# Working through an antibody interface with a DUF4911 protein

The starting design was an antibody Fv seated against a largely helical surface of a DUF4911 domain-containing protein from the Cyanobacteriota/Melainabacteria group. All structures and binding outcomes here were computed, and none was measured at the bench.

Target: MDSFEVFLRVRKEDIVFICPYFEAFAGLVAIRTPKPEAGDFATIKLMISPDFKEDFNQLLASLKRKLNFEITEPPQA

Starting design: VH: QITLKESGPTLVKPTQTLTLTCTFSGFSAKSPLIILSWIRQPPGKALEWLASISSKDVKHYNPSLKSRLTVTKDTSKNQVVLTMTNMDPVDTATYYCARELDHAFDYWGQGTLVTVSS VL: DIQMTQSPSSLSTSVGDRVTITCRASQDIGGFLAWYQQKPGKAPKLLIYDADELQSGVASRFSGSGSGTDFTFTISSLQPEDVATYFCQQFATLPKTFGQGTKLEIK

This is the structural model for those sequences.
């Protein structure tokens, strides 16, 4: 059972809100913030335990009411 | 029907350890999105968040009080327990247990007044 | 720690009046703000979450607005049962912090 991944395209100024939002769910959600890229946006990778998938979707929907971001597809290598 | 109720001593002497129990019903401590928190309010003053505990035992404490606080839960009894060491008269307050959902406190217990006095 | 400052600290006004209370955060908290009502001797009650979303079961005369550092709570037409202390709470970062409250009375 592999974790699943979600990618968010967020404003750089909003990154400071993402990690604290998920702190209480450590062990169910893990976050990777990439090195800064040019421009006003960054991509954040979330890795979610399979057993938390439905609950995570509720958290993400709530977060979208608070922050303006996009859910993007995984980058292709 | 969601309820929370705080129980424990109402009078504590300085230097003693306070132990408060929150007994709740209408939801499960195993629910992944639910967080249980302790908040206090000194008479006539602002609320102060103390501690929280998640379904996966992730704990957070107010840094100003961290060395004095311990929060634990007993999911089989629907209970959350706060322990606060070395009580002082300035710790006199009403202590609340609250449910946190999506980072807001949507249900609160009635609170219990704890007086710290010689 | 993020300091939450409310204005005014107390307010006395008439039934039917529009009430406005402000809350200022010491740093940008986005929309991560809630408003609570606390009546004497009672536990707080959540009214507004996410700065402007009305909690289920709360009367529509209550509303919130703002983002960043400046937030406003409004009662469109004051009712007798609205006598209470109102306070804001940020949940953008730990420790969660509350405003000192605004005591609302009817005159």
């Amino acid at each position: 059972m592999d974790s699943f991944e979600v990618f968010l395209r967020v404003r750089k100024e909003d990154i400071v809100f993402i990690c604290p939002y998920f702190e209480a769910f450590a062990g169910l959600v893990a976050i990777r913030t990439p090195k800064p890229e040019a421009g006003d946006f960054a991509t954040i990778k979330l890795m979610i335990s399979p057993d938390f998938k439905e609950d995570f979707n509720q958290l993400l929907a709530s977060l979208k009411r608070k922050l303006n971001f996009e859910i993007t597809e995984p980058p292709q290598a | 029907q969601i309820t929370l109720k705080e129980s424990g001593p109402t009078l504590v002497k300085p230097t003693q350890t306070l132990t408060l129990t929150c007994t709740f019903s209408g939801f499960s401590a195993k629910s992944p999105l639910i967080i249980l928190s302790w908040i206090r309010q000194p008479p006539g003053k602002a609320l102060e968040w103390l501690a929280s505990i998640s379904s996966k035992d992730v704990k957070h404490y107010n840094p100003s009080l961290k060395s004095r606080l311990t929060v634990t839960k007993d999911t089989s009894k629907n209970q959350v327990v706060l322990t606060m060491t070395n009580m002082d008269p300035v710790d006199t307050a009403t202590y609340y247990c609250a449910r946190e959902l999506d980072h807001a406190f949507d249900y609160w217990g009635q609170g219990t007044l704890v007086t710290v006095s010689s | 720690d993020i300091q939450m400052t409310q204005s005014p600290s107390s307010l006395s006004t008439s039934v039917g009046d529009r009430v406005t209370i402000t809350c200022r955060a010491s740093q940008d908290i986005g929309g991560f703000l809630a408003w609570y009502q606390q009546k004497p001797g009672k536990a707080p009650k959540l009214l507004i979450y996410d700065a402007d979303e009305l909690q289920s079961g709360v009367a529509s005369r209550f509303s919130g607005s703002g983002s960043g550092t400046d937030f406003t709570f409004t009662i469109s037409s004051l009712q007798p049962e609205d006598v209470a202390t109102y306070f804001c709470q940020q949940f953008a970062t730990l420790p969660k912090t509350f405003g000192q409250g605004t005591k609302l009375e009817i005159k």

HC and LC mark the binder's heavy and light chains, numbered sequentially rather than by an antibody scheme.

HC Leu33 lay against target Phe25, Phe52, Asp55, Gln58 and Leu59, while LC Phe32 covered target Phe17, Tyr21, Leu63, Lys66 and Leu67. HC Asp102 and LC Asp50 formed salt bridges with target Arg65 and Lys66, and CDR-H2 followed the target from Glu23 to Leu28. This design was the first reference, the running best against which candidates were judged.

## 1. HC Tyr35 and LC Asn30

In the candidate with tyrosine in place of HC Ile35 and asparagine in place of LC Gly30, predicted recognition of the target was poorer. In CDR-H1, the tyrosine traded packing against target Ala24 and Phe25 for a hydrogen bond to the Ala24 backbone, which HC Ser54 lost. HC Val58 and His60 also shed contacts, so the ring may have crowded CDR-H2, outweighing the asparagine's closer fit to target Phe17.

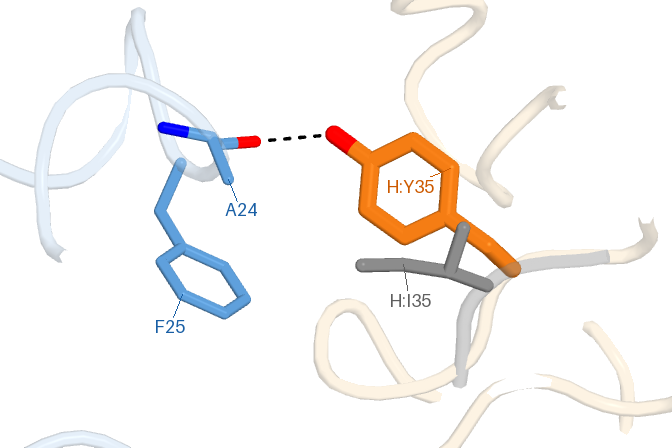
Tyrosine (orange) in place of HC Ile35 (gray), with target Ala24 and Phe25 (blue). These views use one predicted model apiece and draw its polar contacts as dashes; only those that persist from model to model count as bonds in the text.

## 2. HC Ile56 and Phe103

The binder took isoleucine in place of HC Lys56 and phenylalanine in place of HC His103, and its computed affinity fell sharply. The lysine had rested on target Leu28, and the histidine had hydrogen-bonded to the backbone of target Tyr21. A phenylalanine side chain cannot make that bond, but without a reliable pose the cause stayed uncertain.

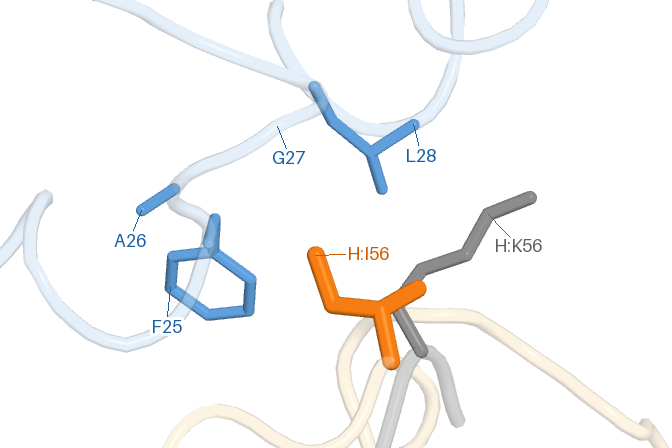
Isoleucine in place of HC Lys56, with target Phe25 through Leu28.

## 3. LC Arg32

With arginine in place of LC Phe32, the binder was expected to bind far less tightly. The complex could not be modelled with confidence. The CDR-L1 ring had occupied a mostly hydrophobic patch bordered by target Lys66, probably a poor home for a flexible, positive side chain.

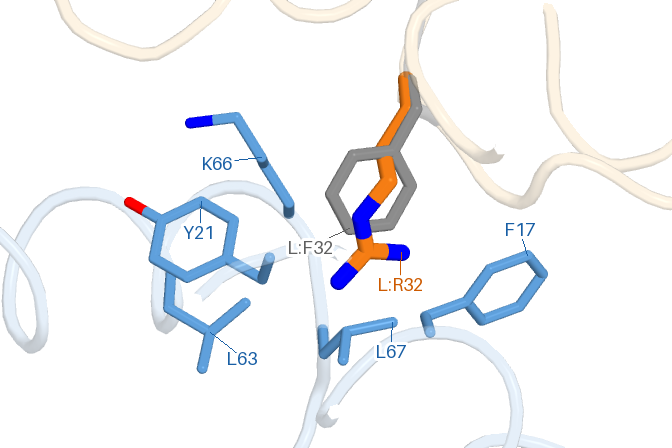
Arginine in place of LC Phe32, overlaid on the earlier pose, with target Phe17, Tyr21, Leu63, Lys66 and Leu67.

## 4. HC Asn103

Asparagine in place of HC His103 improved predicted affinity for the target. This CDR-H3 position stayed against target Tyr21, gave up the backbone bond there, and gained packing and a hydrogen bond with target Lys66. LC Asp28 and Glu53 reached target Phe17 and Arg65 respectively, while several HC contacts around target Glu23 and Ala24 lapsed. The gain may have reflected this wider resettling as much as the amide itself. This candidate became the reference.

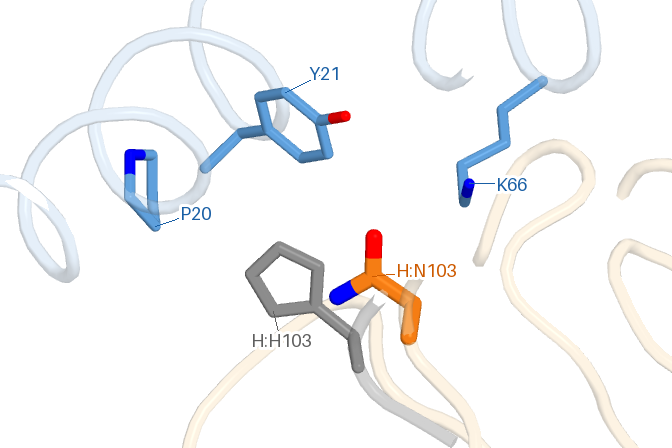
Asparagine in place of HC His103, with target Pro20, Tyr21 and Lys66.

## 5. HC Phe60 and LC Ser30

In the candidate carrying phenylalanine in place of HC His60 and serine in place of LC Gly30, modelled recognition was better. Both old residues had only grazed the target. The new ring lay against target Glu23 and Ala24, while the serine met target Phe17 and hydrogen-bonded to the Lys66 backbone. Either could have helped by filling out a loose contact, and both were carried forward.

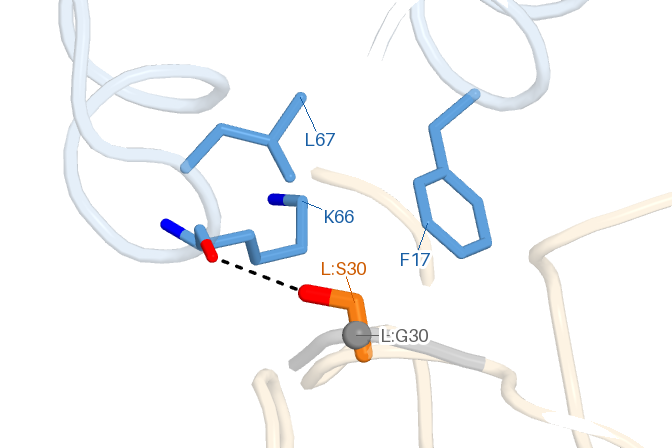
Serine in place of LC Gly30, with target Phe17, Lys66 and Leu67.

## 6. LC Arg32 on the updated reference

Arginine in place of LC Phe32 came up again, and predicted affinity fell steeply. The arginine retained target Tyr21 but lost the ring's contacts with Phe17, Lys66 and Leu67. Target Lys66 also switched its salt bridge from LC Asp50 to LC Asp52. That supported the idea that this patch needed a broad nonpolar face.

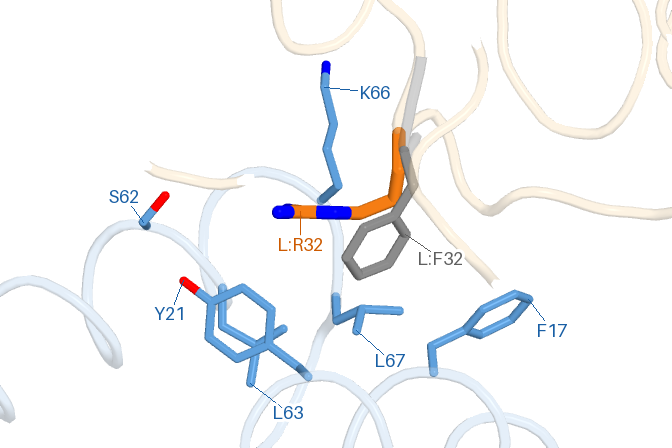
Arginine in place of LC Phe32, with target Phe17, Tyr21, Lys66 and Leu67.

## 7. HC Gln35 and Asn60

With glutamine in place of HC Ile35 and asparagine in place of HC Phe60, binding was expected to be weaker. The glutamine reached target Ala24, but the asparagine only brushed target Glu23. Losing the ring's packing plausibly outweighed gains elsewhere, including a salt bridge from HC Asp102 to target Lys66, though neither substitution was tested alone.

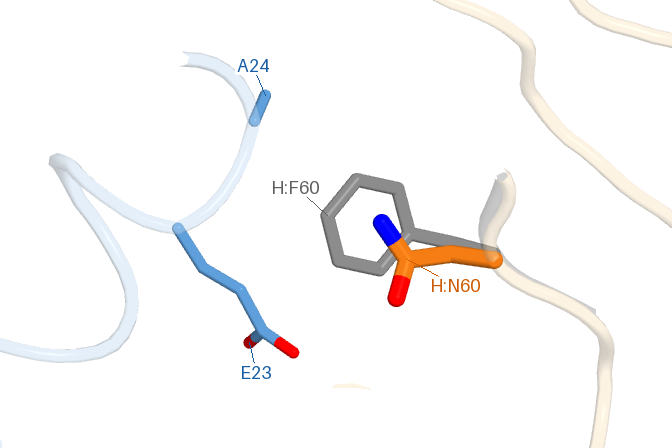
Asparagine in place of HC Phe60, with target Glu23 and Ala24.

## 8. HC Arg54 and LC Asp30

Arginine in place of HC Ser54, together with aspartate in place of LC Ser30, greatly weakened predicted affinity. No trustworthy pose emerged. Arginine may have been too large beside target Ala24, or aspartate may have been unable to replace serine's bond to the backbone of target Lys66.

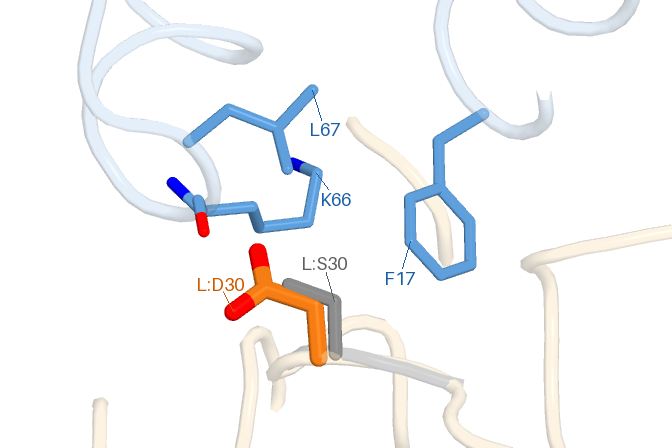
Aspartate in place of LC Ser30, overlaid on the earlier pose, with target Phe17, Lys66 and Leu67.

## 9. HC Thr35 and Ser103

In the candidate with threonine in place of HC Ile35 and serine in place of HC Asn103, computed recognition was essentially intact. Threonine, like isoleucine, only skimmed target Ala24. Serine lost the hydrogen bond to target Lys66 and most contact with Tyr21, while LC Phe91 settled against that lysine, perhaps compensating. The reference stayed.

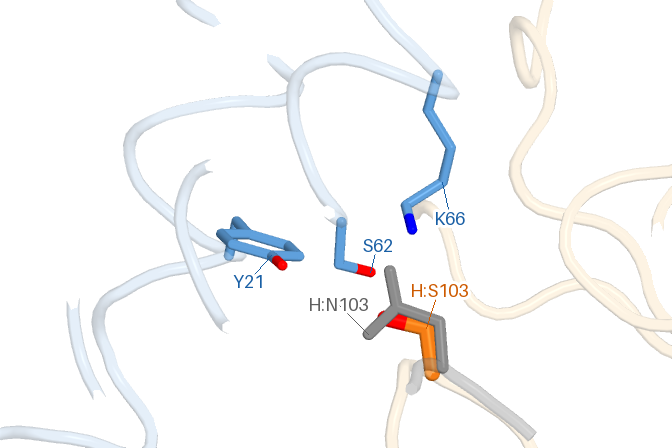
Serine in place of HC Asn103, with target Tyr21, Ser62 and Lys66.

## 10. HC Glu60 and LC Thr30

The binder received glutamate in place of HC Phe60 and threonine in place of LC Ser30, and its modelled affinity dropped heavily. The glutamate left target Glu23 and Ala24 for a salt bridge with Arg65, and the threonine held no consistent contact. This suggested a shifted binding mode, possibly driven by repulsion from target Glu23.

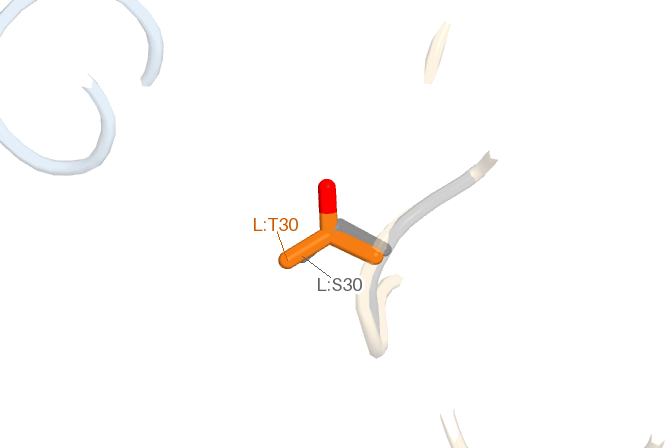
Threonine in place of LC Ser30, with the old binder overlaid on the new pose and no target residue near enough to draw.

## 11. HC Asn54 and Ile102

With asparagine in place of HC Ser54 and isoleucine in place of HC Asp102, the binder was expected to bind more tightly. Both old residues had become marginal contacts. The longer asparagine hydrogen-bonded to the backbone of target Ala24 and Ala26, and the isoleucine lay against target Gln58 and Leu59. Backbone bonding and nonpolar packing may each have contributed, and both substitutions entered the reference.

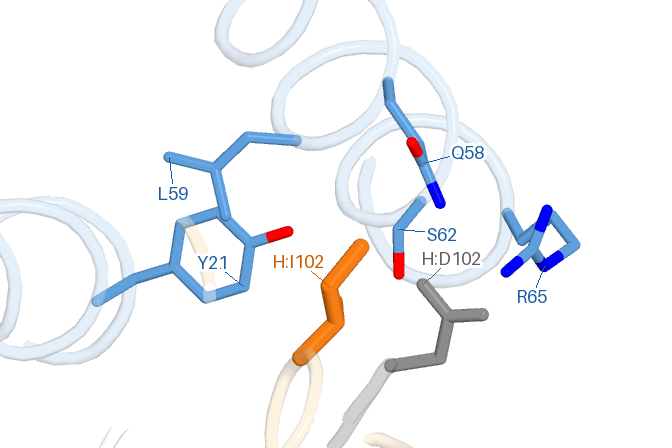
Isoleucine in place of HC Asp102, with target Tyr21, Gln58, Leu59, Ser62 and Arg65.

## 12. HC His103 and LC Ala30

Histidine in place of HC Asn103, with alanine in place of LC Ser30, left predicted affinity about where it was. Histidine regained its bond to the backbone of target Tyr21, while alanine kept target Phe17 but lost the Lys66 backbone bond. HC Asn103 had already lost its own contact with that lysine, so its earlier advantage may have depended on context. Neither substitution was kept.

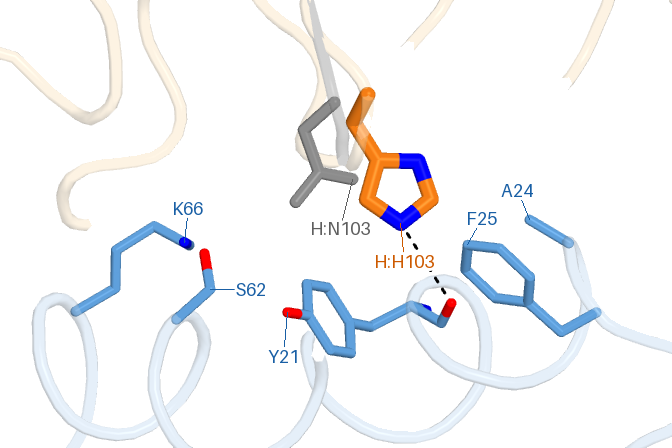
Histidine in place of HC Asn103, with target Tyr21, Ala24, Phe25 and Lys66.

## 13. HC Asp33 and LC Thr30

In the candidate with aspartate in place of HC Leu33 and threonine in place of LC Ser30, predicted recognition was much poorer. Aspartate abandoned target Phe25, Phe52, Gln58 and Leu59 and put its negative charge beside target Asp55. That seemed the likelier cause, although threonine also lost the backbone bond to target Lys66 while touching Phe17 and Leu67.

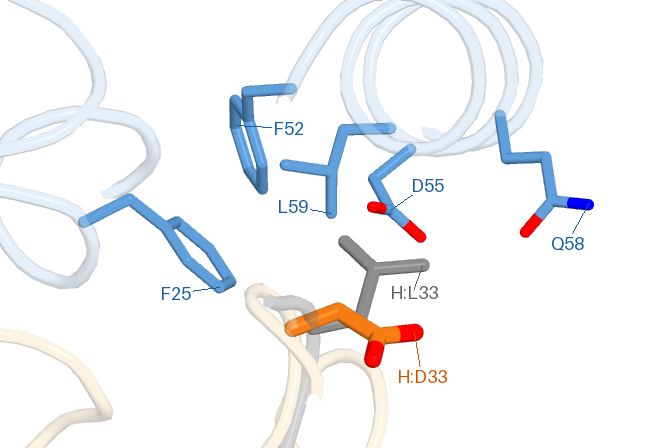
Aspartate in place of HC Leu33, with target Phe25, Phe52, Asp55, Gln58 and Leu59.

## 14. LC Ala30

The only substitution was alanine in place of LC Ser30, and computed affinity held roughly steady. Contact with target Phe17 survived without the bond to the Lys66 backbone, suggesting that this bond added little. Serine remained in the reference.

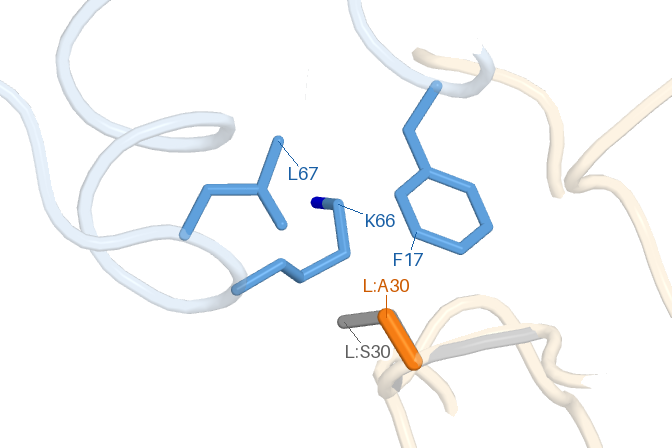
Alanine in place of LC Ser30, with target Phe17, Lys66 and Leu67.

## 15. HC Phe58 and Met60

With phenylalanine in place of HC Val58 and methionine in place of HC Phe60, the binder was expected to bind about as tightly. The new ring met target Ala26 as valine had, and methionine kept target Ala24 but not Glu23. This edge apparently tolerated different nonpolar shapes, and the reference was unchanged.

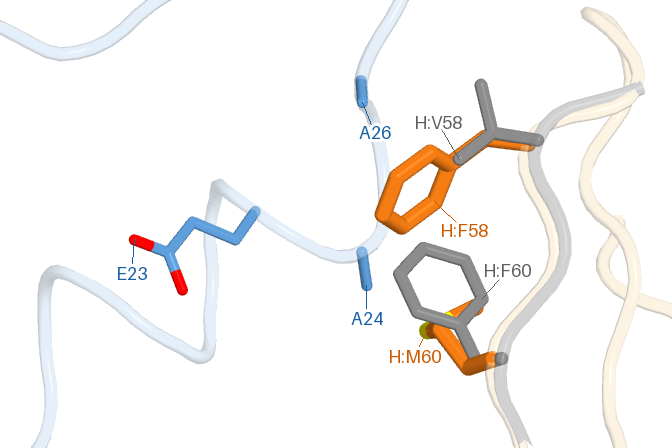
Phenylalanine in place of HC Val58 and methionine in place of HC Phe60, with target Glu23, Ala24 and Ala26.

## The resulting design and what the target wants

Candidate 11 was the best overall, carrying HC Asn54, Phe60, Ile102 and Asn103 plus LC Ser30. It was predicted to bind far better than the start, with a confidently modelled interface.

Final design: VH: QITLKESGPTLVKPTQTLTLTCTFSGFSAKSPLIILSWIRQPPGKALEWLASINSKDVKFYNPSLKSRLTVTKDTSKNQVVLTMTNMDPVDTATYYCARELINAFDYWGQGTLVTVSS VL: DIQMTQSPSSLSTSVGDRVTITCRASQDISGFLAWYQQKPGKAPKLLIYDADELQSGVASRFSGSGSGTDFTFTISSLQPEDVATYFCQQFATLPKTFGQGTKLEIK

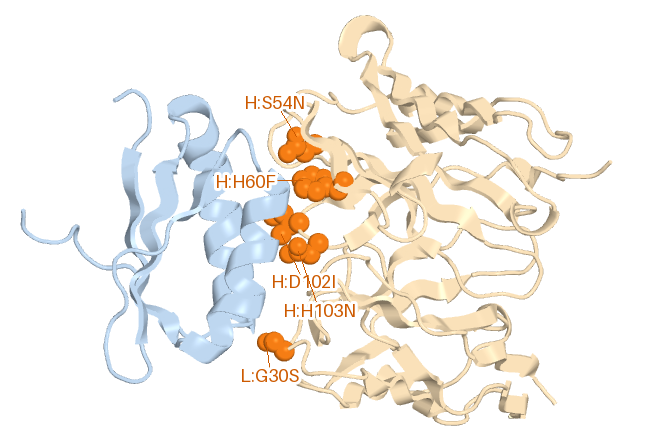
The final complex, with the target pale blue, the binder pale orange and side chains differing from the start as orange spheres.

The predictions favored two hydrophobic anchors: leucine at HC 33 against target Phe25, Phe52 and Leu59, and an aromatic ring at LC 32 against target Phe17, Tyr21 and Leu63. Beside them, acidic LC Asp50 paired with target Arg65 and Lys66, though it was never varied.

They also favored a nonpolar side chain at HC 60 and, as a pair, a backbone-bonding amide at HC 54 with an aliphatic residue at HC 102. Small serine or alanine suited LC 30, and HC 103 accepted several polar residues, depending on context.

The clearest thing to avoid was arginine at LC 32. Paired substitutions also argued against acids at HC 33 and HC 60, near target Asp55 and Glu23, and more tentatively against bulky residues at HC 35 and HC 54.